Designing a minibinder against the ABM domain-containing protein of Gonapodya prolifera

Target sequence: MVIRTVAVLKAKKEQAEEVGKILADGAKAVKLNEPGCIEYTLLQDKSDPAVFIFVEQWKDEAAVEAHRTAPHFIEMNKKLKGKMGGAPSIHRVEPKA

Starting binder: HRQRRLSRRERRRRRQRRRIRARLREYREMFEEYRGRPEEDPDYLWLLLVQLQYLLPGAEDPEQKKEIKKLIRRVERALQ

Predicted starting complex, target first:
């Protein structure tokens, strides 16, 4: 069963541009290296450039497990050290319409 | 034949609860190991927080949700 996730991330205001680059590079690595990834779209809020959103789709639970333990995912999060303005908010979602 | 077969949904929930329990034990141990160190590494806690945030929405059991949220709050406090 496809798993749909939305992750909302907030960078520190002064770090927004660098965080965006780190997240973009991470997204490329996910798409390239994770066969269980159906979608991994990085978005940036137009009103608050420190706000980033991942729209994700995964083949199954095993794909989600592989993602959270993948070396490129861990490396991306290490690069975010000290640059985030708070905890990520991660939601499993389903279409309403 | 005496033993009732669990529904498909019930079997999935049991597997989920076991998986979440194992992950929570692992993450609690990681947090306690971090607290026992003379140095505190924000990379370690941030990675743990990300893992917990991925775990939370996959947990359907209310008691496990509470446990995950509680650990999230502890990790967030340590990151301040």
């Amino acid at each position: 069963m496809v798993i749909r996730t939305v992750a909302v991330l907030k960078a520190k205001k002064e770090q927004a541009e660098e965080v965006g680059k780190i997240l973009a590079d991470g997204a490329k690595a996910v798409k390239l290296n994770e066969p269980g990834c159906i979608e991994y779209t990085l978005l940036q809020d137009k009103s608050d450039p420190a706000v980033f959103i991942f729209v994700e789709q995964w083949k199954d639970e095993a794909a989600v497990e592989a993602h959270r333990t993948a070396p490129h995912f861990i490396e991306m999060n290490k690069k975010l050290k000290g640059k985030m303005g708070g905890a990520p908010s991660i939601h499993r979602v389903e279409p309403k319409a | 034949h005496r033993q009732r077969r669990l529904s498909r949904r019930e079997r999935r929930r049991r597997r989920q609860r076991r998986r979440i329990r194992a992950r929570l034990r692992e993450y609690r141990e990681m947090f306690e190991e971090y607290r026992g160190r003379p140095e505190e590494d924000p990379d370690y806690l941030w990675l743990l927080l990300v893992q917990l945030q991925y775990l939370l929405p996959g947990a359907e059991d209310p008691e496990q949700k509470k446990e995950i949220k509680k650990l999230i709050r502890r990790v967030e406090r340590a990151l301040q």

All structures and binding effects here are model predictions, and experiments might show something different.

Arg19Ile with Gln51Asn in the binder is expected to lower affinity for the target. Originally, Arg19 on helix 1 forms a salt bridge with target Glu61, and Gln51 on helix 2 hydrogen-bonds to the side chain and backbone of target Arg68. The candidate cannot be placed reliably, so its contacts offer no explanation. The starting binder remains the current lead.

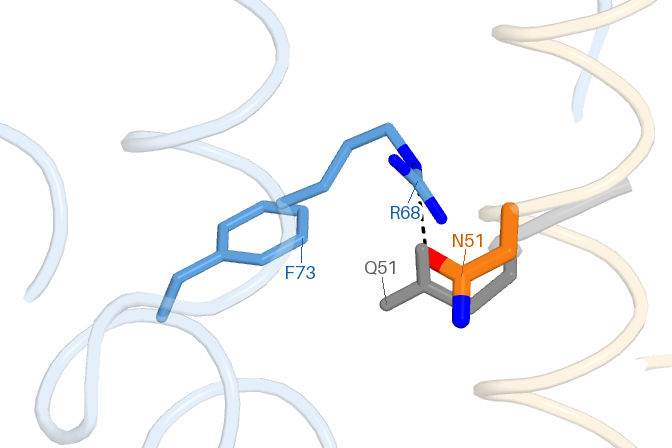
Gln51Asn near target Arg68 and Phe73, with the old side chain gray, the new one orange and target residues blue. Throughout, dashed lines are the polar contacts of just the one model drawn; the text follows the consensus of the predictions, so the two can differ.

Incorporating Arg19Asn and Val50Ser is predicted to reduce affinity sharply. Val50, on helix 2, rests against target Phe73 and Asn77. A small polar serine plausibly suits that aromatic ring poorly, but the new binding geometry is uncertain, and either edit could be responsible.

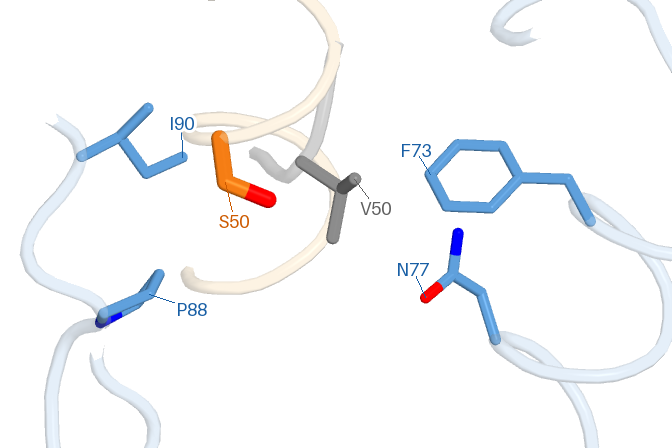
Val50Ser near target Phe73 and Asn77.

The predicted affinity of the Gln53Ala candidate, set against the current lead, comes out ahead. Gln53, on helix 2, hydrogen-bonds to the backbone of target Pro88 and leans on Ile90, whereas alanine only grazes both. Binder Arg19 also loses its salt bridge. Lost contacts do not explain a gain, though a small side chain may fit more easily here. This candidate becomes the current lead.

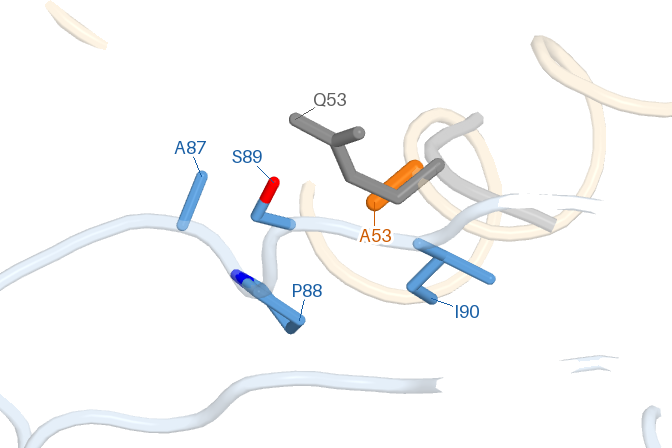
Gln53Ala beside target Pro88 and Ile90.

If we introduce Arg12Leu and Tyr54Met, modelled binding holds about steady. Position 12, on helix 1, has no lasting target contact either way. On helix 2, methionine covers target Arg68, Phe73 and Ile90 as tyrosine does, suggesting that nonpolar bulk can stand in for the ring. Neither edit is kept.

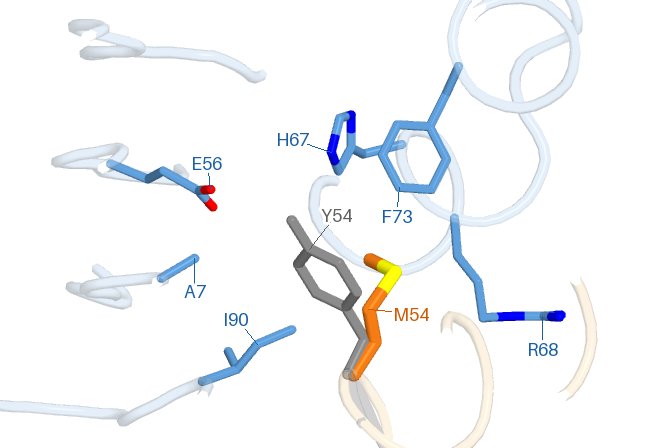
Tyr54Met among target Arg68, Phe73 and Ile90.

Arg19Lys with Val50Thr is expected to lower affinity greatly. Lysine gives up a faint contact with target Glu61, while threonine still meets target Phe73 but loses Asn77. Threonine has valine's shape with a hydroxyl replacing one methyl, so burying a polar group may be the cost, although the edits are not separated.

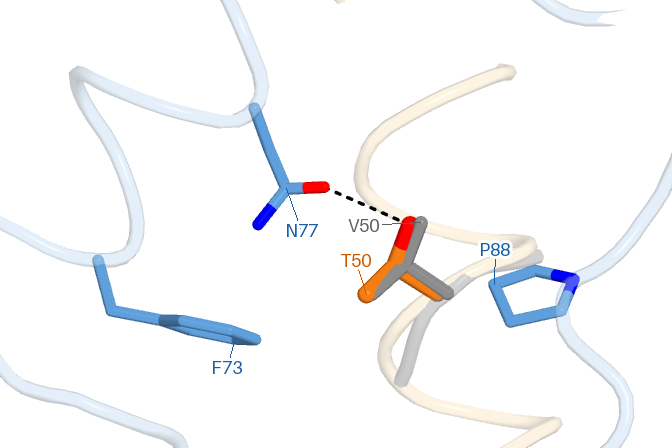
Val50Thr beside target Phe73 and Asn77.

Incorporating Leu47Gln and Tyr54Leu, both on helix 2, is predicted to leave affinity about the same. Leu47 lies against target Asn77 and Lys78; glutamine keeps the former and hydrogen-bonds to the backbone of target Ile74. Leu54 retains the tyrosine's packing partners, again suggesting tolerance for other hydrophobic side chains. The current lead stands.

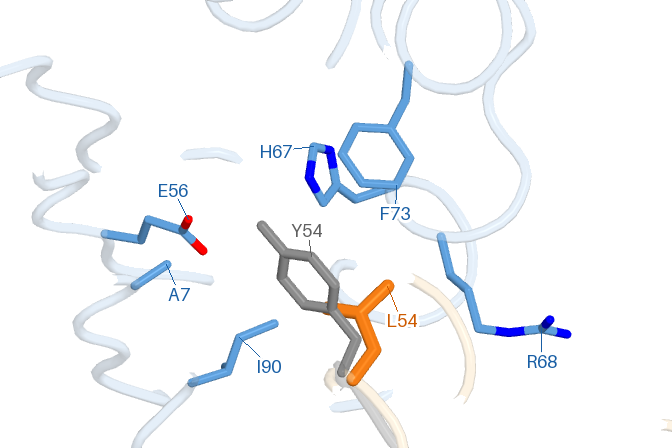
Tyr54Leu among target Arg68, Phe73 and Ile90.

In computed affinity, the candidate with Arg23Gln and Gln51Ser falls behind the current lead. Position 23, on helix 1, loses its salt bridge to target Glu65, and position 51 loses its hydrogen bonds to target Arg68. Both shorter replacements merely brush Arg68, so either loss could matter.

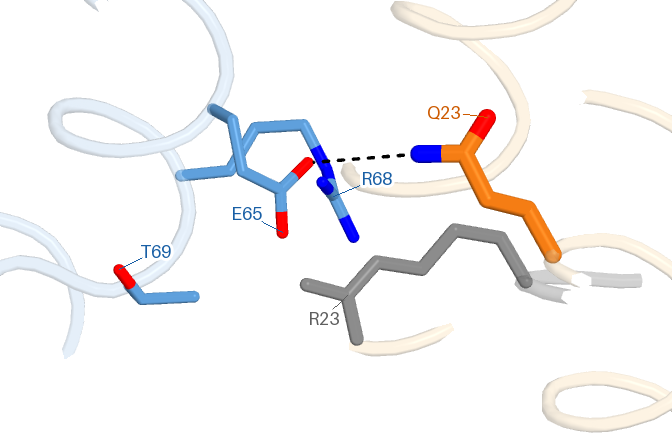
Arg23Gln near target Glu65, Arg68 and Thr69.

If we introduce Leu47Tyr and Ala53Asp, we expect much looser binding. No dependable bound arrangement emerges. Tyrosine might crowd the space by target Asn77 and Lys78, or aspartate might bring an unwelcome charge to nonpolar target Pro88 and Ile90, but both ideas rest on the old contacts alone.

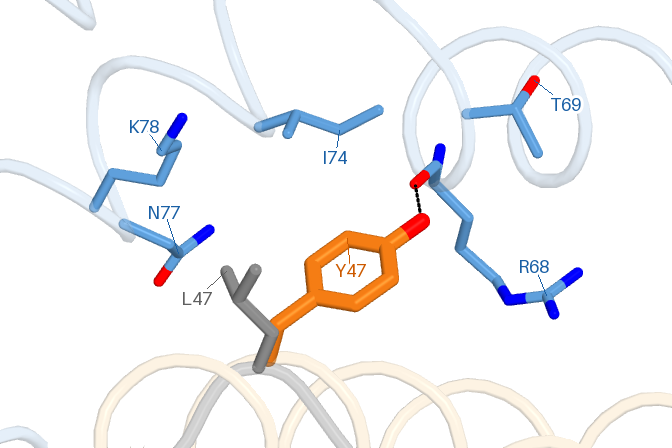
Leu47Tyr near target Ile74, Asn77 and Lys78.

Arg23Trp with Pro57Ala is expected to raise affinity. Arg23 pairs with target Glu65 but sits near the like charge of target Arg68. Tryptophan hydrogen-bonds to Glu65 and lies against it and target Thr69, plausibly adding packing while removing repulsion. On helix 2, Ala57 keeps proline's contacts with target Ile90 and His91, loses Arg92, and may suit the helix better. Binder Arg19 also gains a salt bridge to Glu65. The credit cannot be divided, and both edits join the current lead.

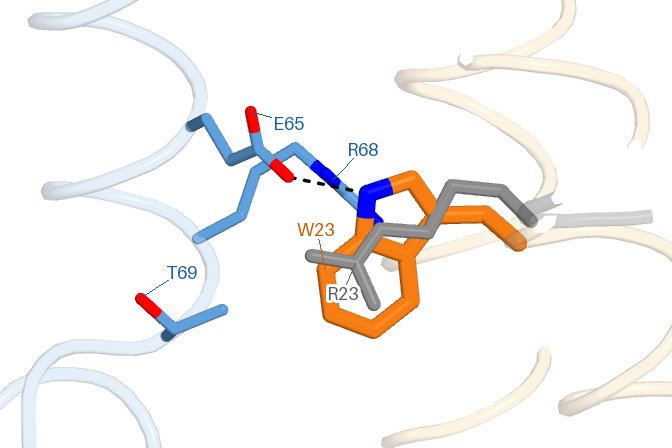
Arg23Trp beside target Glu65, Arg68 and Thr69.

Incorporating Gln51Asn and Glu76Met makes little difference to predicted affinity. Asparagine loses the hydrogen bonds to target Arg68, while position 76, on helix 3, touches target Ala87 either way. Binder Tyr54 gains packing against target Glu56. That or the methionine may compensate, but the contacts do not settle it. Neither edit is kept.

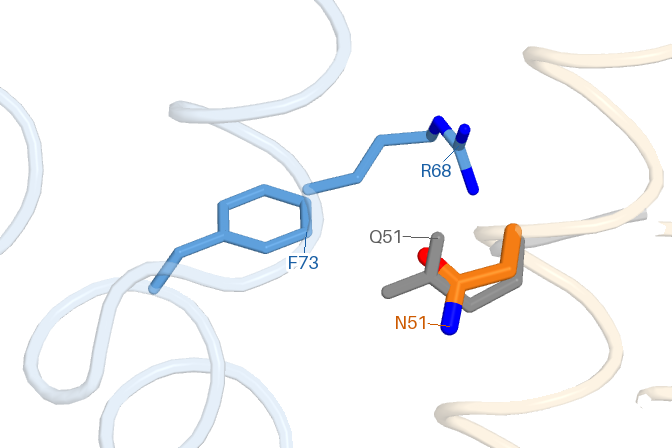
Gln51Asn near target Arg68 and Phe73.

The modelled affinity of the candidate with Gln51Asn and Leu55Met comes out behind. Asparagine again gives up the bonds to target Arg68, and methionine, also on helix 2, loses leucine's glancing contact with it. Binder Arg19 and Trp23 lose their polar links to target Glu65 too, which may explain why this pairing fares worse than the previous one.

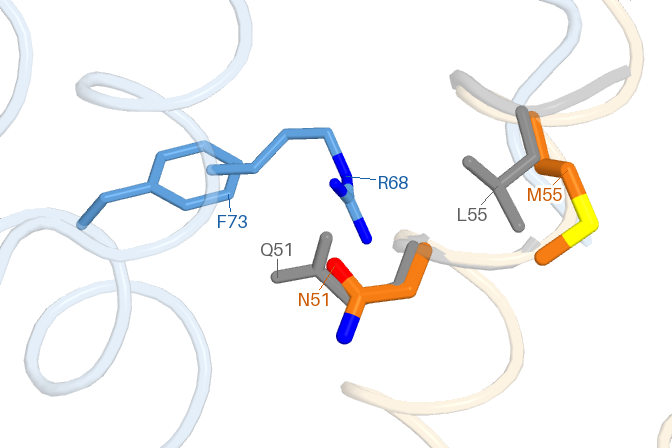
Gln51Asn and Leu55Met near target Arg68 and Phe73.

If we introduce Ala53Ser alone, predicted binding stays level. Both side chains sit against target Ile90, so a small hydroxyl seems tolerated without adding anything. The current lead keeps alanine.

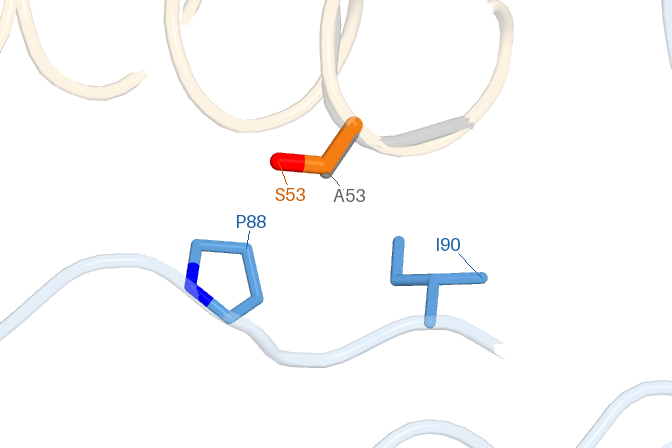
Ala53Ser beside target Pro88 and Ile90.

Trp23Tyr with Gln51Lys is expected to lower affinity steeply. Tyrosine preserves the hydrogen bond to target Glu65 but not the larger ring's packing against Glu65 and Thr69. Lysine makes no stable target contact, perhaps because target Arg68 repels it. Two neighbouring attachment points thus appear to weaken together.

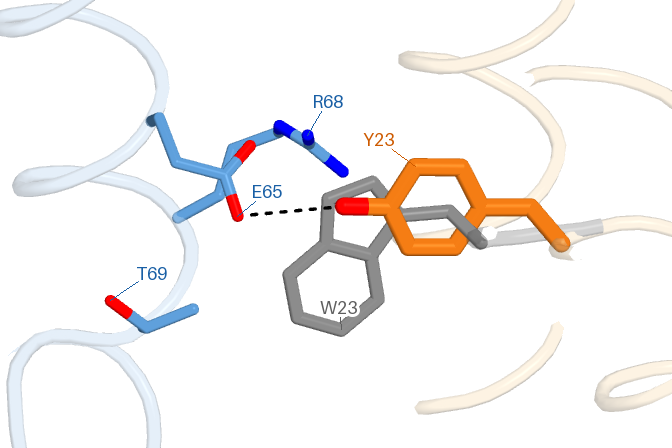
Trp23Tyr beside target Glu65, Arg68 and Thr69.

Incorporating Asp43Ser and Gln51Glu is predicted to reduce affinity. Binder loop position 43 touches target Lys81 before and after. Glutamate forms a salt bridge with target Arg68 but loses the backbone hydrogen bond, probably because it lacks glutamine's amide donor. Binder Arg19 and Trp23 also lose their hold on target Glu65. A new charge pair does not guarantee a net gain.

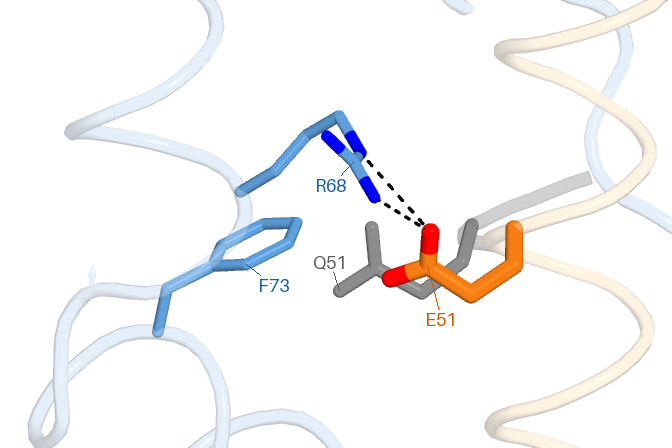
Gln51Glu near target Arg68 and Phe73.

Set against the current lead, the candidate with Val50Thr and Tyr54His trails in computed affinity. Threonine keeps target Phe73 and adds Asn77. Histidine packs among target Arg68, Phe73 and Ile90 but lacks tyrosine's hydrogen bonds to target Glu56 and His67. Those lost bonds, or greater polarity around Phe73, may be to blame.

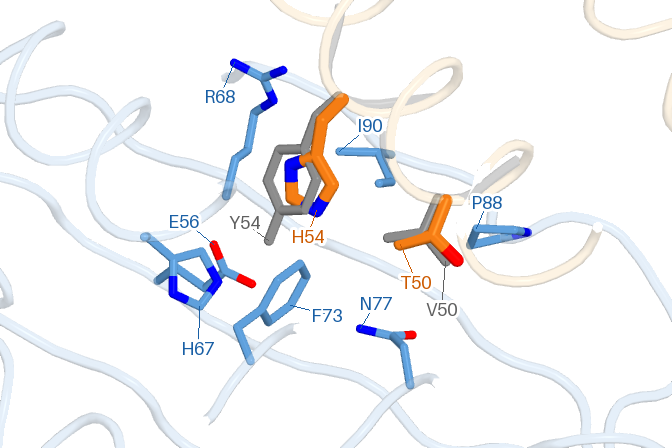
Tyr54His and Val50Thr near target Glu56, His67, Phe73 and Asn77.

If we introduce Gln51Met alone, we expect looser binding. Methionine is similar in length and still lies along target Arg68, but makes neither hydrogen bond to it. A salt bridge from binder Asp41 to target Lys81 also disappears. This single edit suggests that the amide matters beyond filling space.

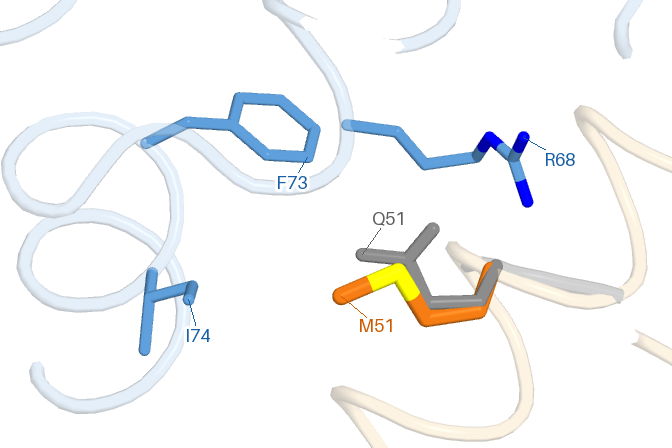
Gln51Met near target Arg68, Phe73 and Ile74.

Leu55Tyr with Glu76Asp is expected to lower affinity. Tyrosine turns a marginal contact with target Arg68 into packing and a hydrogen bond, and aspartate touches target Gly86 as well as Ala87. However, binder Arg19 and Trp23 let go of target Glu65, which may outweigh the local gains.

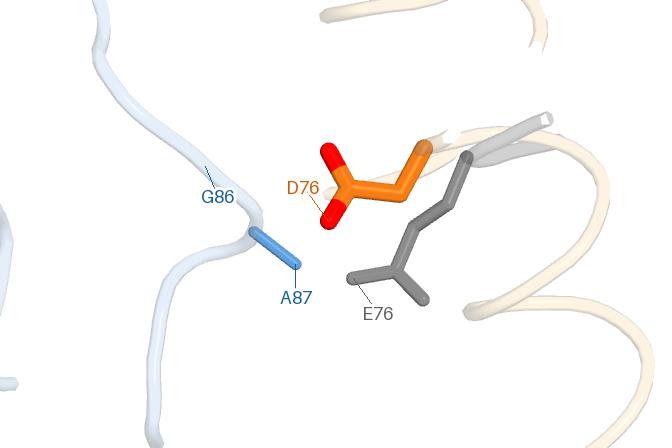
Glu76Asp beside target Gly86 and Ala87.

Incorporating Ala53Ser and Gly58Ala is predicted to boost affinity. Serine touches target Pro88 in addition to Ile90, while position 58, on helix 2, only skims target Arg92 either way. Since Ala53Ser alone changes little, the gain points to Gly58Ala or the combination. Alanine may steady the helix better than flexible glycine. Both edits are kept.

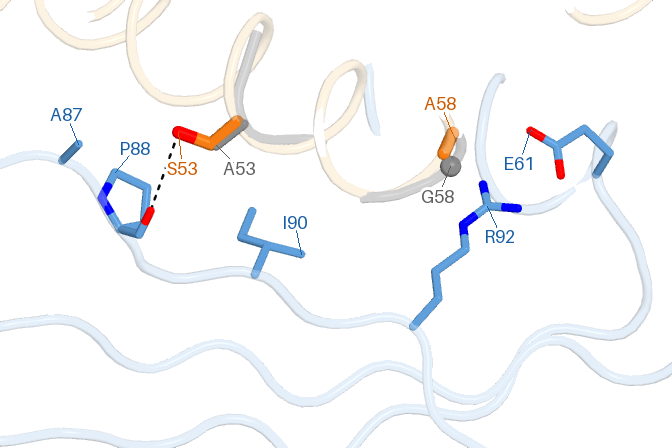
Ala53Ser and Gly58Ala near target Pro88, Ile90 and Arg92.

The best design overall carries Arg23Trp, Gln53Ser, Pro57Ala and Gly58Ala. It is predicted to bind far better than the starting binder, with a confidently modelled interface.

Final binder: HRQRRLSRRERRRRRQRRRIRAWLREYREMFEEYRGRPEEDPDYLWLLLVQLSYLLAAAEDPEQKKEIKKLIRRVERALQ

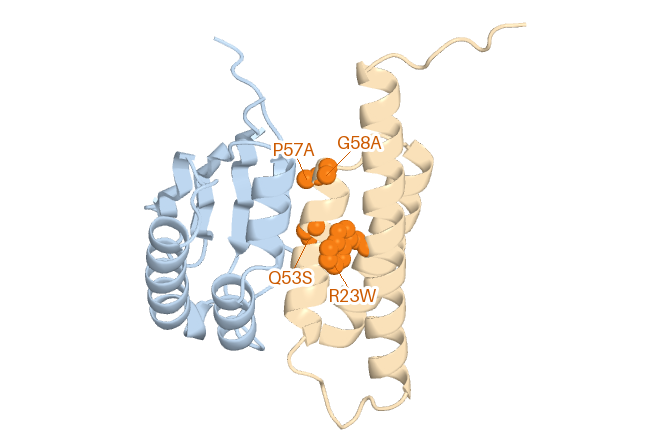
The final complex, with the target pale blue, the binder pale orange and side chains that differ from the start as orange spheres.

Against this target, the predictions favor an interface carried by binder helix 2. Position 51 does best with glutamine, whose amide reaches both the side chain and backbone of target Arg68; asparagine breaks even in only one pairing. Position 50 appears to want nonpolar valine against target Phe73. Position 54 suits hydrophobic bulk, with tyrosine also bonding to target Glu56 and His67. Binder Trp46, never edited, and Leu47 extend the packing around target Asn77.

The predictions also favor small, uncharged residues at binder positions 53 and 57, facing target Ile90, and alanine at 58. On helix 1, they favor Trp23 against target Glu65 and Thr69, supported by the salt bridge from binder Arg19. They argue against polar residues at 50, replacing the amide at 51, and edits that gain a local contact while loosening the hold on target Glu65. More tentatively, they discourage combining a bulky ring at 47 with a negative charge at 53.